# Fitting an antibody to a TusA family sulfurtransferase

How does an antibody grip a surface where greasy side chains sit right beside charged ones? That is the problem posed by our target, a TusA family sulfurtransferase from Acetobacteraceae. The site combines the face of several strands with an N-terminal loop, and covering its nonpolar parts risks stripping water from the polar groups next door.

Every effect on binding here is a computed estimate, drawn from computed structures, that experiments would have to confirm.

Our target sequence is: MQRINIAEMPPHDRAIDITGETCPMTFVRTRLALDSLPEGAILLVRLTGTDPRANVPRAAADQGHDLLDMFDLDDGSAVLVIRKGTA

We begin with this antibody Fv: VH: QVQLVQSGAEVKKPGASVKVSCKASGYKFRVFAINWMRQAPGQGLEWMGWIQQLINEIKYADKFQGRVTFTLDTSISTAYMELSRLRSDDTAVYYCARFLSFGGELSNYWGQGTLVTVSS VL: DVVMTQSPLSLPVTLGQPASISCRSSQYLLDDDGDTYLHWYLQKPGQSPQLLIYKVSNRASGVPDRFSGSGSGTDFTLKISRVEAEDVGVYYCMQGSDDTLTFGQGTKLEIK

Folding the sequences together gives this model.
């Protein structure tokens, strides 16, 4: 894992941006990213819109992943912080 | 809204220690590093280091290694910076900050600053 | 640690004229993600620093377009196309790479 600027962003192993996607691709891309990661790895997901903000975290939690945070950016998008679980 | 509120000004004698607090609100404290900076009167900004709860890591700038200690009290979302063996040239305003630079976005929040005066 | 060297340290400018501030890094500033975490701050008298430019050339929200940033590697520049009275203060470059942050010494901009 390459060190990303920890002083200026959450630590993570991978980041994806799904702000340009709609259902089901928001869920599909997030699932694929999580499937590619080992247990305990951290994924950042940038997302936007009422439906992805509700549905993407719920789907990840339903699959056994740990939701560490979701925080807003100034442009109205959000970043979801997920730790890969055992499922 | 993100807010960082620091403890009040302090006056110390050379050889003493000072501990500055920084209380965070409006975000998940454990996910972001807290950075510490200082600025001596009429001088530039100096980075002192950061503490990151999520990965249990601390980084001290080389200049302060051995004199500075960062701690957290996560139950009250508060970070602390303690500087020991104070000298007159440690007189400065001390800042905590949470920085975020992610994607095409940037979000910076600074505490209001804490003046520490070291005089005999 | 990375050393950031600013020039000039003092910059008297006539209102309406352009201004340019240089920032040089002791190390190449290119992170593994292909981004360069080089930022510019303005500290107005009596205030905390405020962000002007992030990642070399991106203006922060609310920053007028007379401010621009450029550069790569070790050499970076902040330009003000037409200096206004509200631009008075101290300008800092800051790098954020590989777990550390480093500020330049500051450039004090004054209207002469």
């Amino acid at each position: 894992m390459q060190r990303i600027n920890i002083a200026e962003m959450p630590p993570h192993d991978r980041a994806i941006d799904i702000t340009g996607e709609t259902c089901p691709m928001t869920f599909v891309r997030t699932r694929l990213a999580l499937d590619s990661l080992p247990e305990g790895a951290i994924l950042l997901v940038r997302l936007t819109g009422t439906d992805p903000r509700a549905n993407v975290p719920r789907a990840a939690a339903d699959q056994g992943h740990d939701l560490l945070d979701m925080f807003d950016l100034d442009d109205g998008s959000a970043v979801l912080v997920i730790r890969k679980g055992t499922a | 809204q993100v807010q960082l509120v620091q403890s009040g000004a302090e006056v110390k004698k050379p050889g003493a220690s000072v501990k500055v607090s920084c209380k965070a609100s409006g975000y998940k404290f454990r996910v972001f590093a807290i950075n510490w900076m200082r600025q001596a009167p009429g001088q530039g900004l100096e980075w002192m280091g950061w503490i990151q709860q999520l990965i249990n890591e601390i980084k001290y700038a080389d200049k302060f290694q051995g004199r500075v200690t960062f701690t957290l009290d996560t139950s009250i979302s508060t970070a602390y910076m303690e500087l020991s063996r104070l000298r007159s040239d440690d007189t400065a305003v001390y800042y905590c900050a949470r920085f975020l630079s992610f994607g095409g976005e940037l979000s910076n929040y600074w505490g209001q600053g804490t003046l520490v005066t070291v005089s005999s | 640690d990375v050393v950031m060297t600013q020039s000039p340290l003092s910059l008297p400018v006539t209102l309406g004229q352009p201004a340019s501030i240089s920032c040089r890094s002791s190390q190449y500033l290119l992170d593994d993600d292909g981004d360069t975490y080089l930022h510019w701050y303005l500290q107005k008298p009596g205030q905390s620093p405020q962000l002007l430019i992030y990642k070399v050339s991106n203006r922060a929200s609310g920053v007028p377009d007379r401010f621009s940033g450029s550069g790569s590697g070790t050499d970076f520049t902040l330009k003000i196309s037409r200096v206004e009275a509200e631009d008075v203060g101290v300008y800092y470059c800051m790098q954020g790479s590989d777990d550390t942050l480093t500020f330049g010494q500051g450039t004090k901009l004054e209207i002469k």

HC and LC mark the binder's heavy and light chains, each numbered sequentially rather than by an antibody convention. Every trial makes one or two swaps in the incumbent, the best design so far, and is judged against it.

## 1. LC position 32

We swap D to S at LC position 32, in CDR-L1, and the calculation is indifferent. The aspartate rests against target Q2, whereas the serine hydrogen-bonds to it. Meanwhile, the backbone of LC G96 loses its hydrogen bond to target N5. Gain and loss may simply cancel, and the incumbent stays.

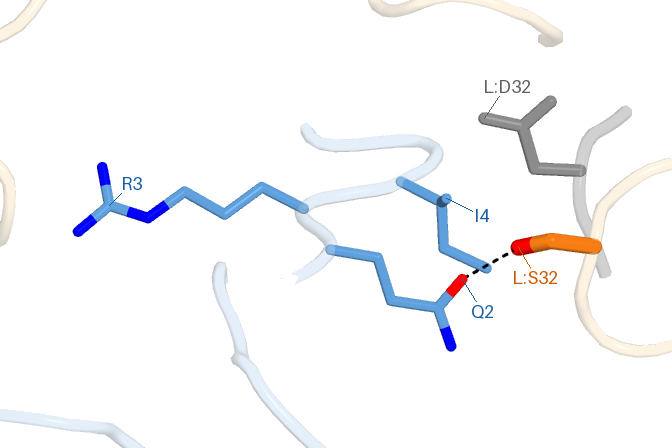
D to S at LC position 32, with the old side chain in gray, the new one in orange, and target Q2, R3 and I4 in blue. Only one of the repeated predictions is pictured each time, with dashes for its possible hydrogen bonds; only those that persist from model to model count as bonds in the text.

## 2. HC position 100 and LC position 96

Here L to F at HC position 100, in CDR-H3, accompanies G to S at LC position 96, in CDR-L3. The pair is expected to hurt.

The phenylalanine keeps leucine's contact with target F71 and adds P10 and L73. The serine hydrogen-bonds to target E8, replacing glycine's backbone bond to N5. But LC Y37 leaves target M9, and LC L101 leaves target E8. The added bulk may displace neighbors, though we cannot blame either swap alone. Neither is kept.

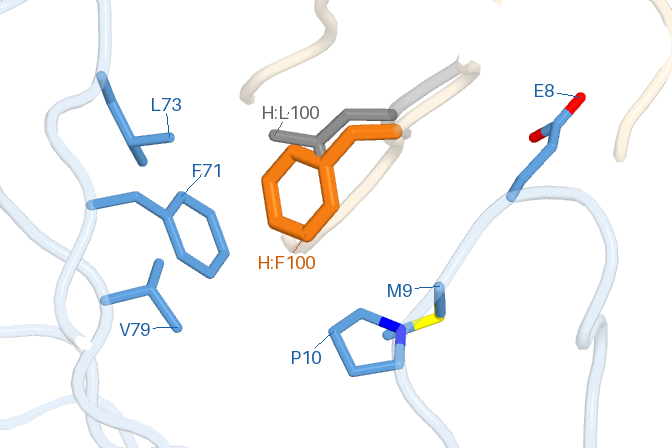
L to F at HC position 100, with target P10, F71 and L73.

## 3. HC positions 50 and 105

This trial combines W to R at HC position 50, in CDR-H2, with E to D at HC position 105, in CDR-H3. It is strongly disfavored by the calculation.

In the incumbent, the tryptophan lies against target I6 and A7, while the glutamate touches target L73 and the like-charged D75. The variant cannot be placed reliably. Replacing a broad ring with a charge on a nonpolar patch is a plausible culprit, but the swaps are not separated.

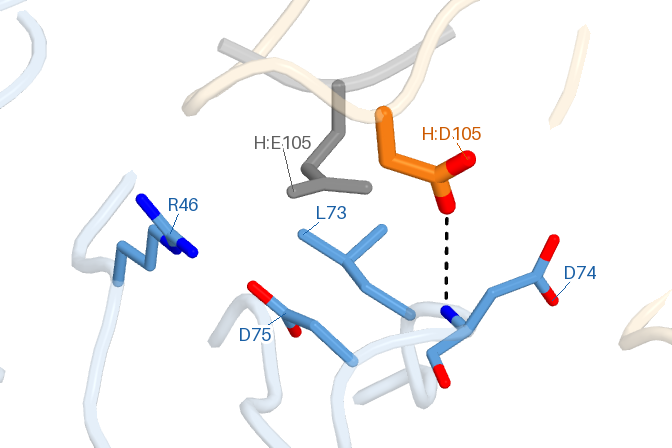
E to D at HC position 105, near target L73, D74 and D75.

## 4. HC position 99

Swapping F to Y at HC position 99, in CDR-H3, is expected to hurt. Both rings sit against target E8, so the contacts do not explain the difference. Perhaps the added hydroxyl is costly to bury. We keep phenylalanine.

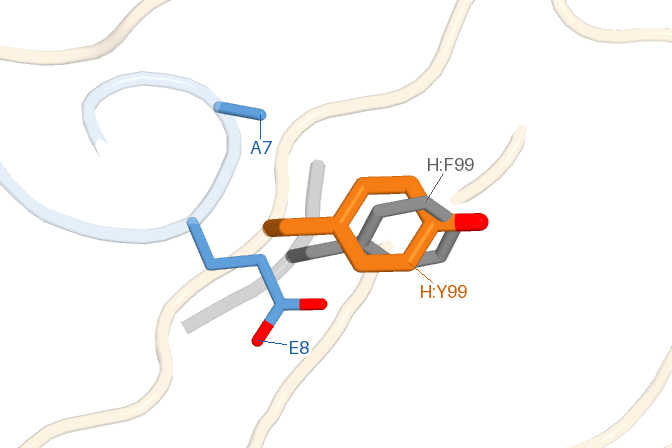
F to Y at HC position 99, beside target A7 and E8.

## 5. HC position 54 and LC position 96

Now take L to G at HC position 54, in CDR-H2, together with G to S at LC position 96. The calculation disfavors this heavily.

The leucine covers target P11, I42 and L68, and the LC glycine's backbone bonds to target N5. No trustworthy pose emerges for the variant. Removing the leucine side chain could sacrifice nonpolar packing and loosen the loop, but the serine, also present in trial 2, may share the blame.

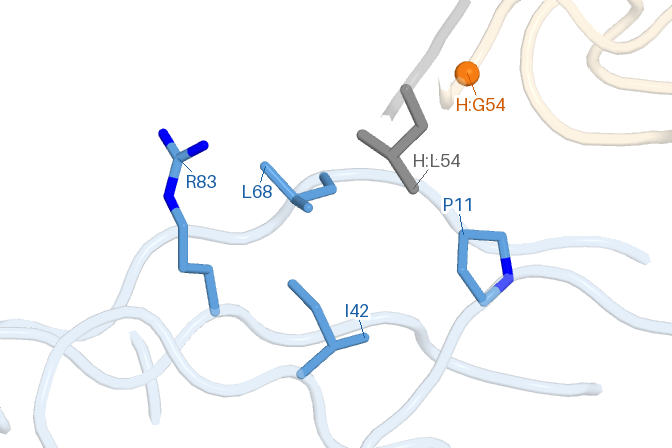
L to G at HC position 54, with target P11, I42 and L68.

## 6. LC position 101

A single swap, L to Y at LC position 101 in CDR-L3, is expected to hurt badly. The leucine nestles against target A7 and E8. With tyrosine, the binding arrangement is uncertain, so we can only infer that a longer, rigid ring fits poorly against this part of the target's loop.

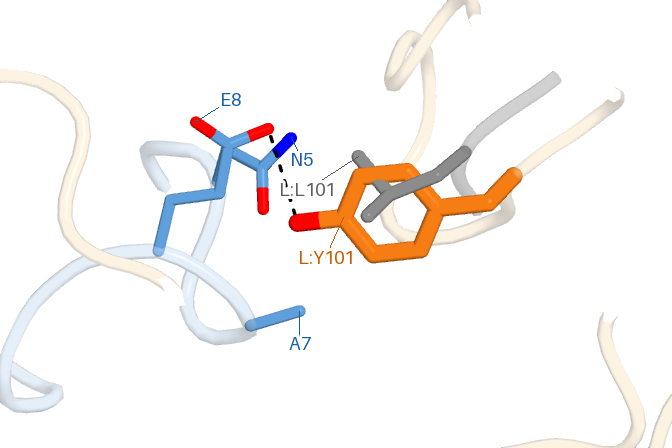
L to Y at LC position 101, with target N5, A7 and E8.

## 7. LC position 96

What about G to W at LC position 96, on its own? It is disfavored by the calculation. Glycine brings its backbone close enough to hydrogen-bond with target N5, while tryptophan yields no dependable pose. Every variant with a side chain here ranks lower, which suggests limited room, although only this trial isolates the position.

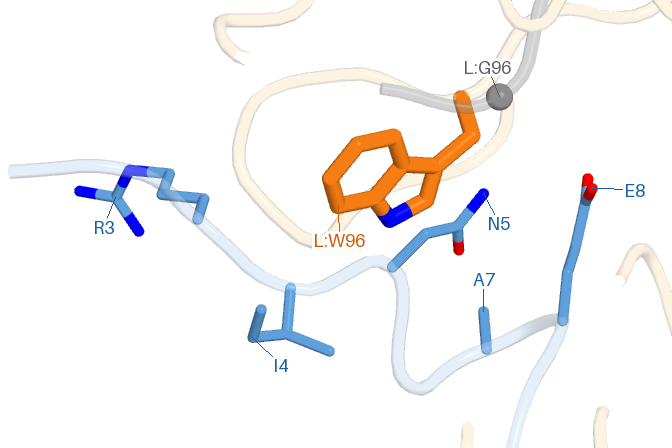
G to W at LC position 96, with target I4, N5, A7 and E8.

## 8. HC position 102

We swap F to R at HC position 102, in CDR-H3, and it is expected to hurt a great deal. The phenylalanine lies across the target's strands, touching A15, L44, R46 and V79. The variant's contacts are too uncertain to read, but a positive charge would presumably be unwelcome on a largely nonpolar patch that already holds an arginine.

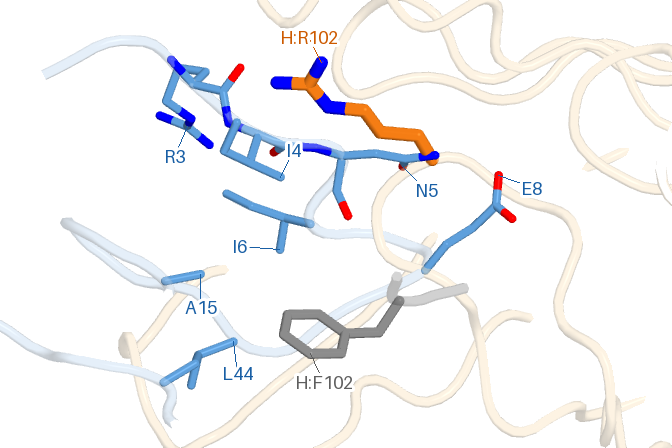
F to R at HC position 102, with the variant laid onto the earlier design's pose, showing target I6, E8, A15 and L44.

## 9. HC position 104

With G to Q at HC position 104, also in CDR-H3, the expected effect is neutral. Glycine only grazes target R46, and glutamine finds no lasting partner, so its side chain probably faces solvent. HC E105 gains a hydrogen bond to the backbone of target D74, without evident benefit. The starting design remains the incumbent.

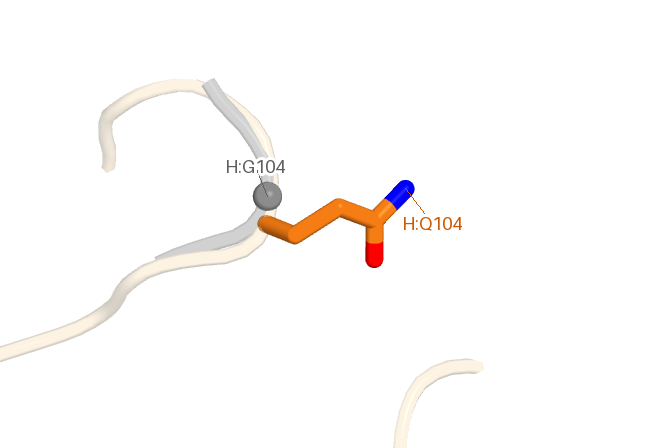
G to Q at HC position 104, with no target residue close enough to draw.

## 10. HC position 106 and LC position 98

Next, L to P at HC position 106, in CDR-H3, comes with D to R at LC position 98, in CDR-L3. The combination is favored by the calculation, and both swaps carry forward.

The leucine just brushes target E8 and D74, and proline makes no persistent contact. On the LC, aspartate has no regular partner, whereas arginine forms a backbone-to-backbone hydrogen bond with target N5. Elsewhere, HC E105 no longer holds its charge close to target D75, and LC H39 loses its packing against target E8. Better backbone pairing and less repulsion could both contribute, but we cannot divide the credit.

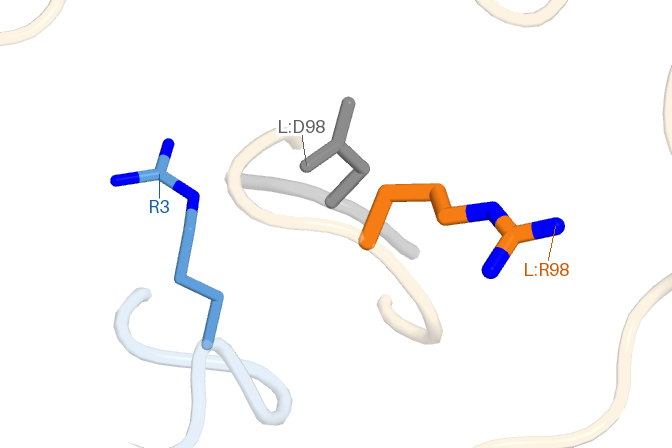
D to R at LC position 98, near target R3.

## 11. HC position 101

Swapping S to A at HC position 101, in CDR-H3, is expected to help, and alanine joins the incumbent. Both residues touch target E8 and pair with its backbone. The only other change is the loss of the bond from LC G96 to target N5, so contacts leave the gain unexplained. One possibility is that alanine avoids burying an unsatisfied hydroxyl.

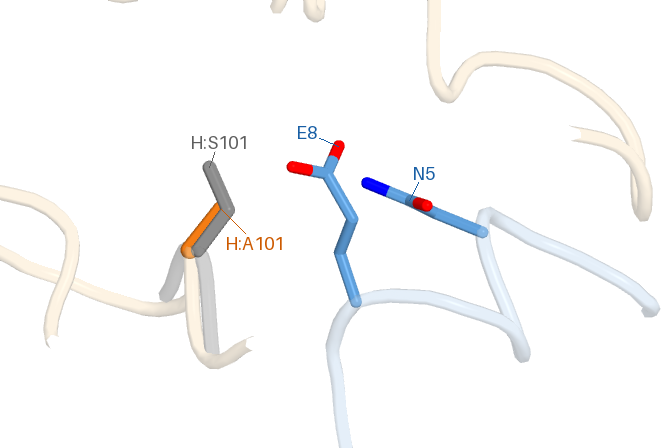
S to A at HC position 101, with target N5 and E8.

## 12. HC position 102

The swap F to W at HC position 102 is neither favored nor disfavored. In this background, either ring contacts target M9, A15, L44 and V79. Set beside the arginine result, this suggests that the patch suits an aromatic group but offers no reward for extra size. Phenylalanine stays.

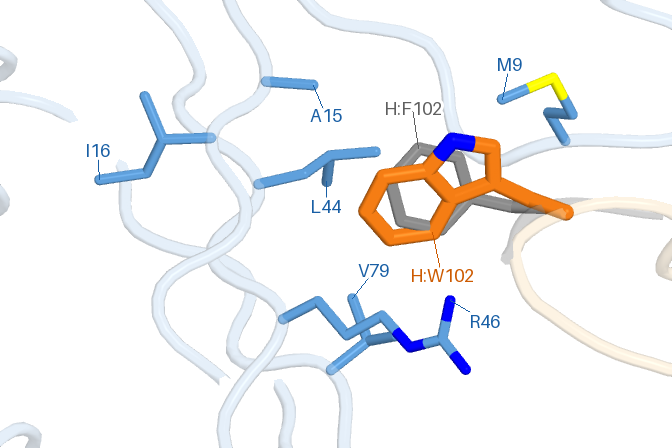
F to W at HC position 102, among target M9, A15, L44 and V79.

## 13. HC positions 100 and 103

Within CDR-H3, we pair L to I at HC position 100 with G to D at HC position 103. Together they are expected to hurt severely.

Isoleucine touches target F71, as leucine does. Glycine skims target R46 and L73, and aspartate only skims R46, forming no salt bridge. HC F102 trades target A15 for L73, and HC L54 loses target L68. Either the branching of isoleucine or the loss of a flexible glycine might reshape the loop. Both swaps are dropped.

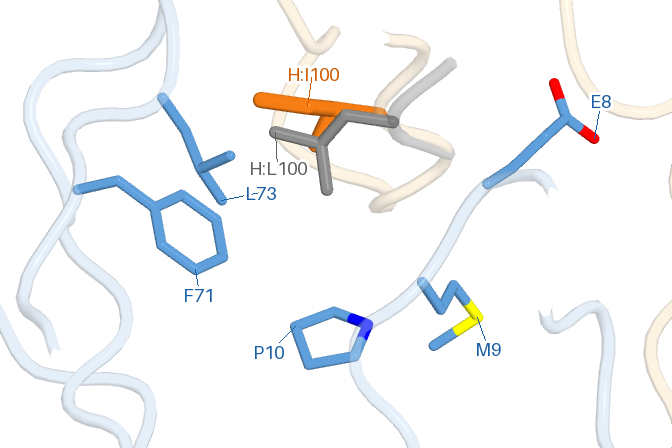
L to I at HC position 100, with target P10, F71 and L73.

## 14. HC position 31

In CDR-H1, we swap V to Y at HC position 31. The calculation favors it, giving us a new incumbent.

Valine touches target P10 and D69. Tyrosine lies against target D69, F71 and V81 and hydrogen-bonds to D69. Its neighbors HC K28 and HC R30 both gain salt bridges to that aspartate, and HC K28 moves its packing from target D69 to F71. HC L54 gives up target I42 and L68. A ring with a polar tip seems well matched to a spot where an acid borders nonpolar residues.

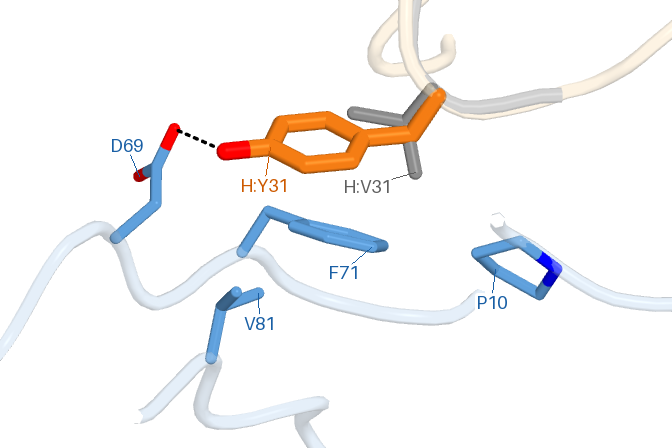
V to Y at HC position 31, with the old binder laid onto the new pose, showing target P10, D69, F71 and V81.

## 15. HC position 99 and LC position 98

This trial joins F to G at HC position 99 with R to D at LC position 98, and it is strongly disfavored by the calculation.

In the incumbent, the phenylalanine presses on target E8, and the arginine's backbone pairs with target N5 and I6. The variant has no credible pose. Earlier designs dock with aspartate at LC position 98, which casts suspicion on the missing ring without isolating its effect. We keep neither swap.

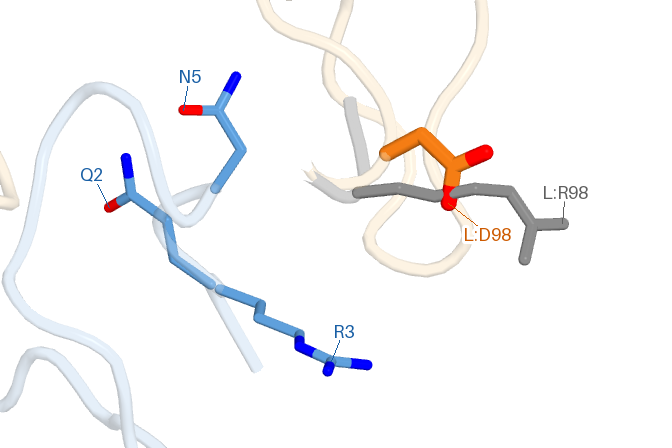
R to D at LC position 98, with target Q2, R3 and N5.

## 16. HC position 103

Swapping G to A at HC position 103 is expected to hurt greatly. Glycine makes only glancing contact with target D17 and R46, while alanine sits against D17 and bonds to R46 through its backbone. HC Y31 also gains target P10.

Yet the salt bridges from HC R30 to target D69 and from HC E57 to target R3 disappear, and HC F102 loses target I16. One methyl group may shift the whole binder. That would fit trial 13, where this glycine is also replaced, and it shows why local gains must be weighed against distant losses.

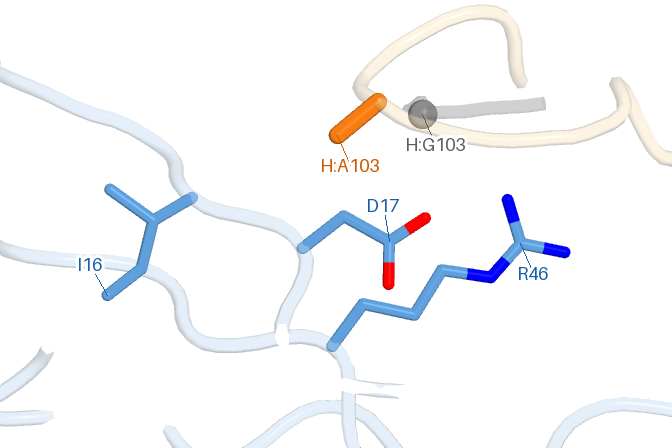
G to A at HC position 103, with target I16, D17 and R46.

## What this target wants from a binder

The best design overall comes from trial 14 and is strongly favored over the start by the calculation. It carries HC Y31, HC A101, HC P106 and LC R98, and its interface is predicted with confidence.

Its sequence is: VH: QVQLVQSGAEVKKPGASVKVSCKASGYKFRYFAINWMRQAPGQGLEWMGWIQQLINEIKYADKFQGRVTFTLDTSISTAYMELSRLRSDDTAVYYCARFLAFGGEPSNYWGQGTLVTVSS VL: DVVMTQSPLSLPVTLGQPASISCRSSQYLLDDDGDTYLHWYLQKPGQSPQLLIYKVSNRASGVPDRFSGSGSGTDFTLKISRVEAEDVGVYYCMQGSRDTLTFGQGTKLEIK

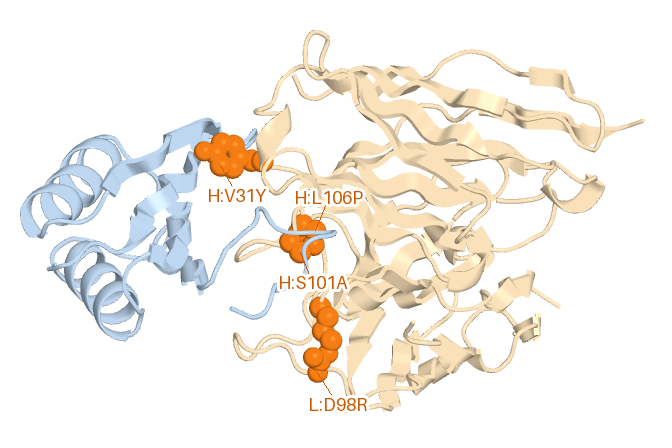
The whole final complex, with the target in pale blue, the binder in pale orange, and side chains that differ from the start as orange spheres.

On the target's strands, the predictions favor aromatic side chains: phenylalanine or tryptophan at HC position 102, over target A15, L44 and V79, and tyrosine at HC position 31, where it joins HC K28 and HC R30 around target D69.

Along the target's N-terminal loop, they favor backbone pairing surrounded by nonpolar packing. HC A101 pairs with target E8, and LC R98, favored in company with HC P106, pairs with target N5 and I6. Phenylalanine at HC position 99 and leucine at LC position 101 are each preferred to tyrosine. HC W50 and HC L54 also look worth keeping, though that evidence comes from paired swaps.

The predictions argue against putting a positive charge at HC position 102, stripping away these packing groups, or adding side chains at HC G103 and LC G96. They favor a binder that covers the nonpolar patches and stays small where its backbone must come close.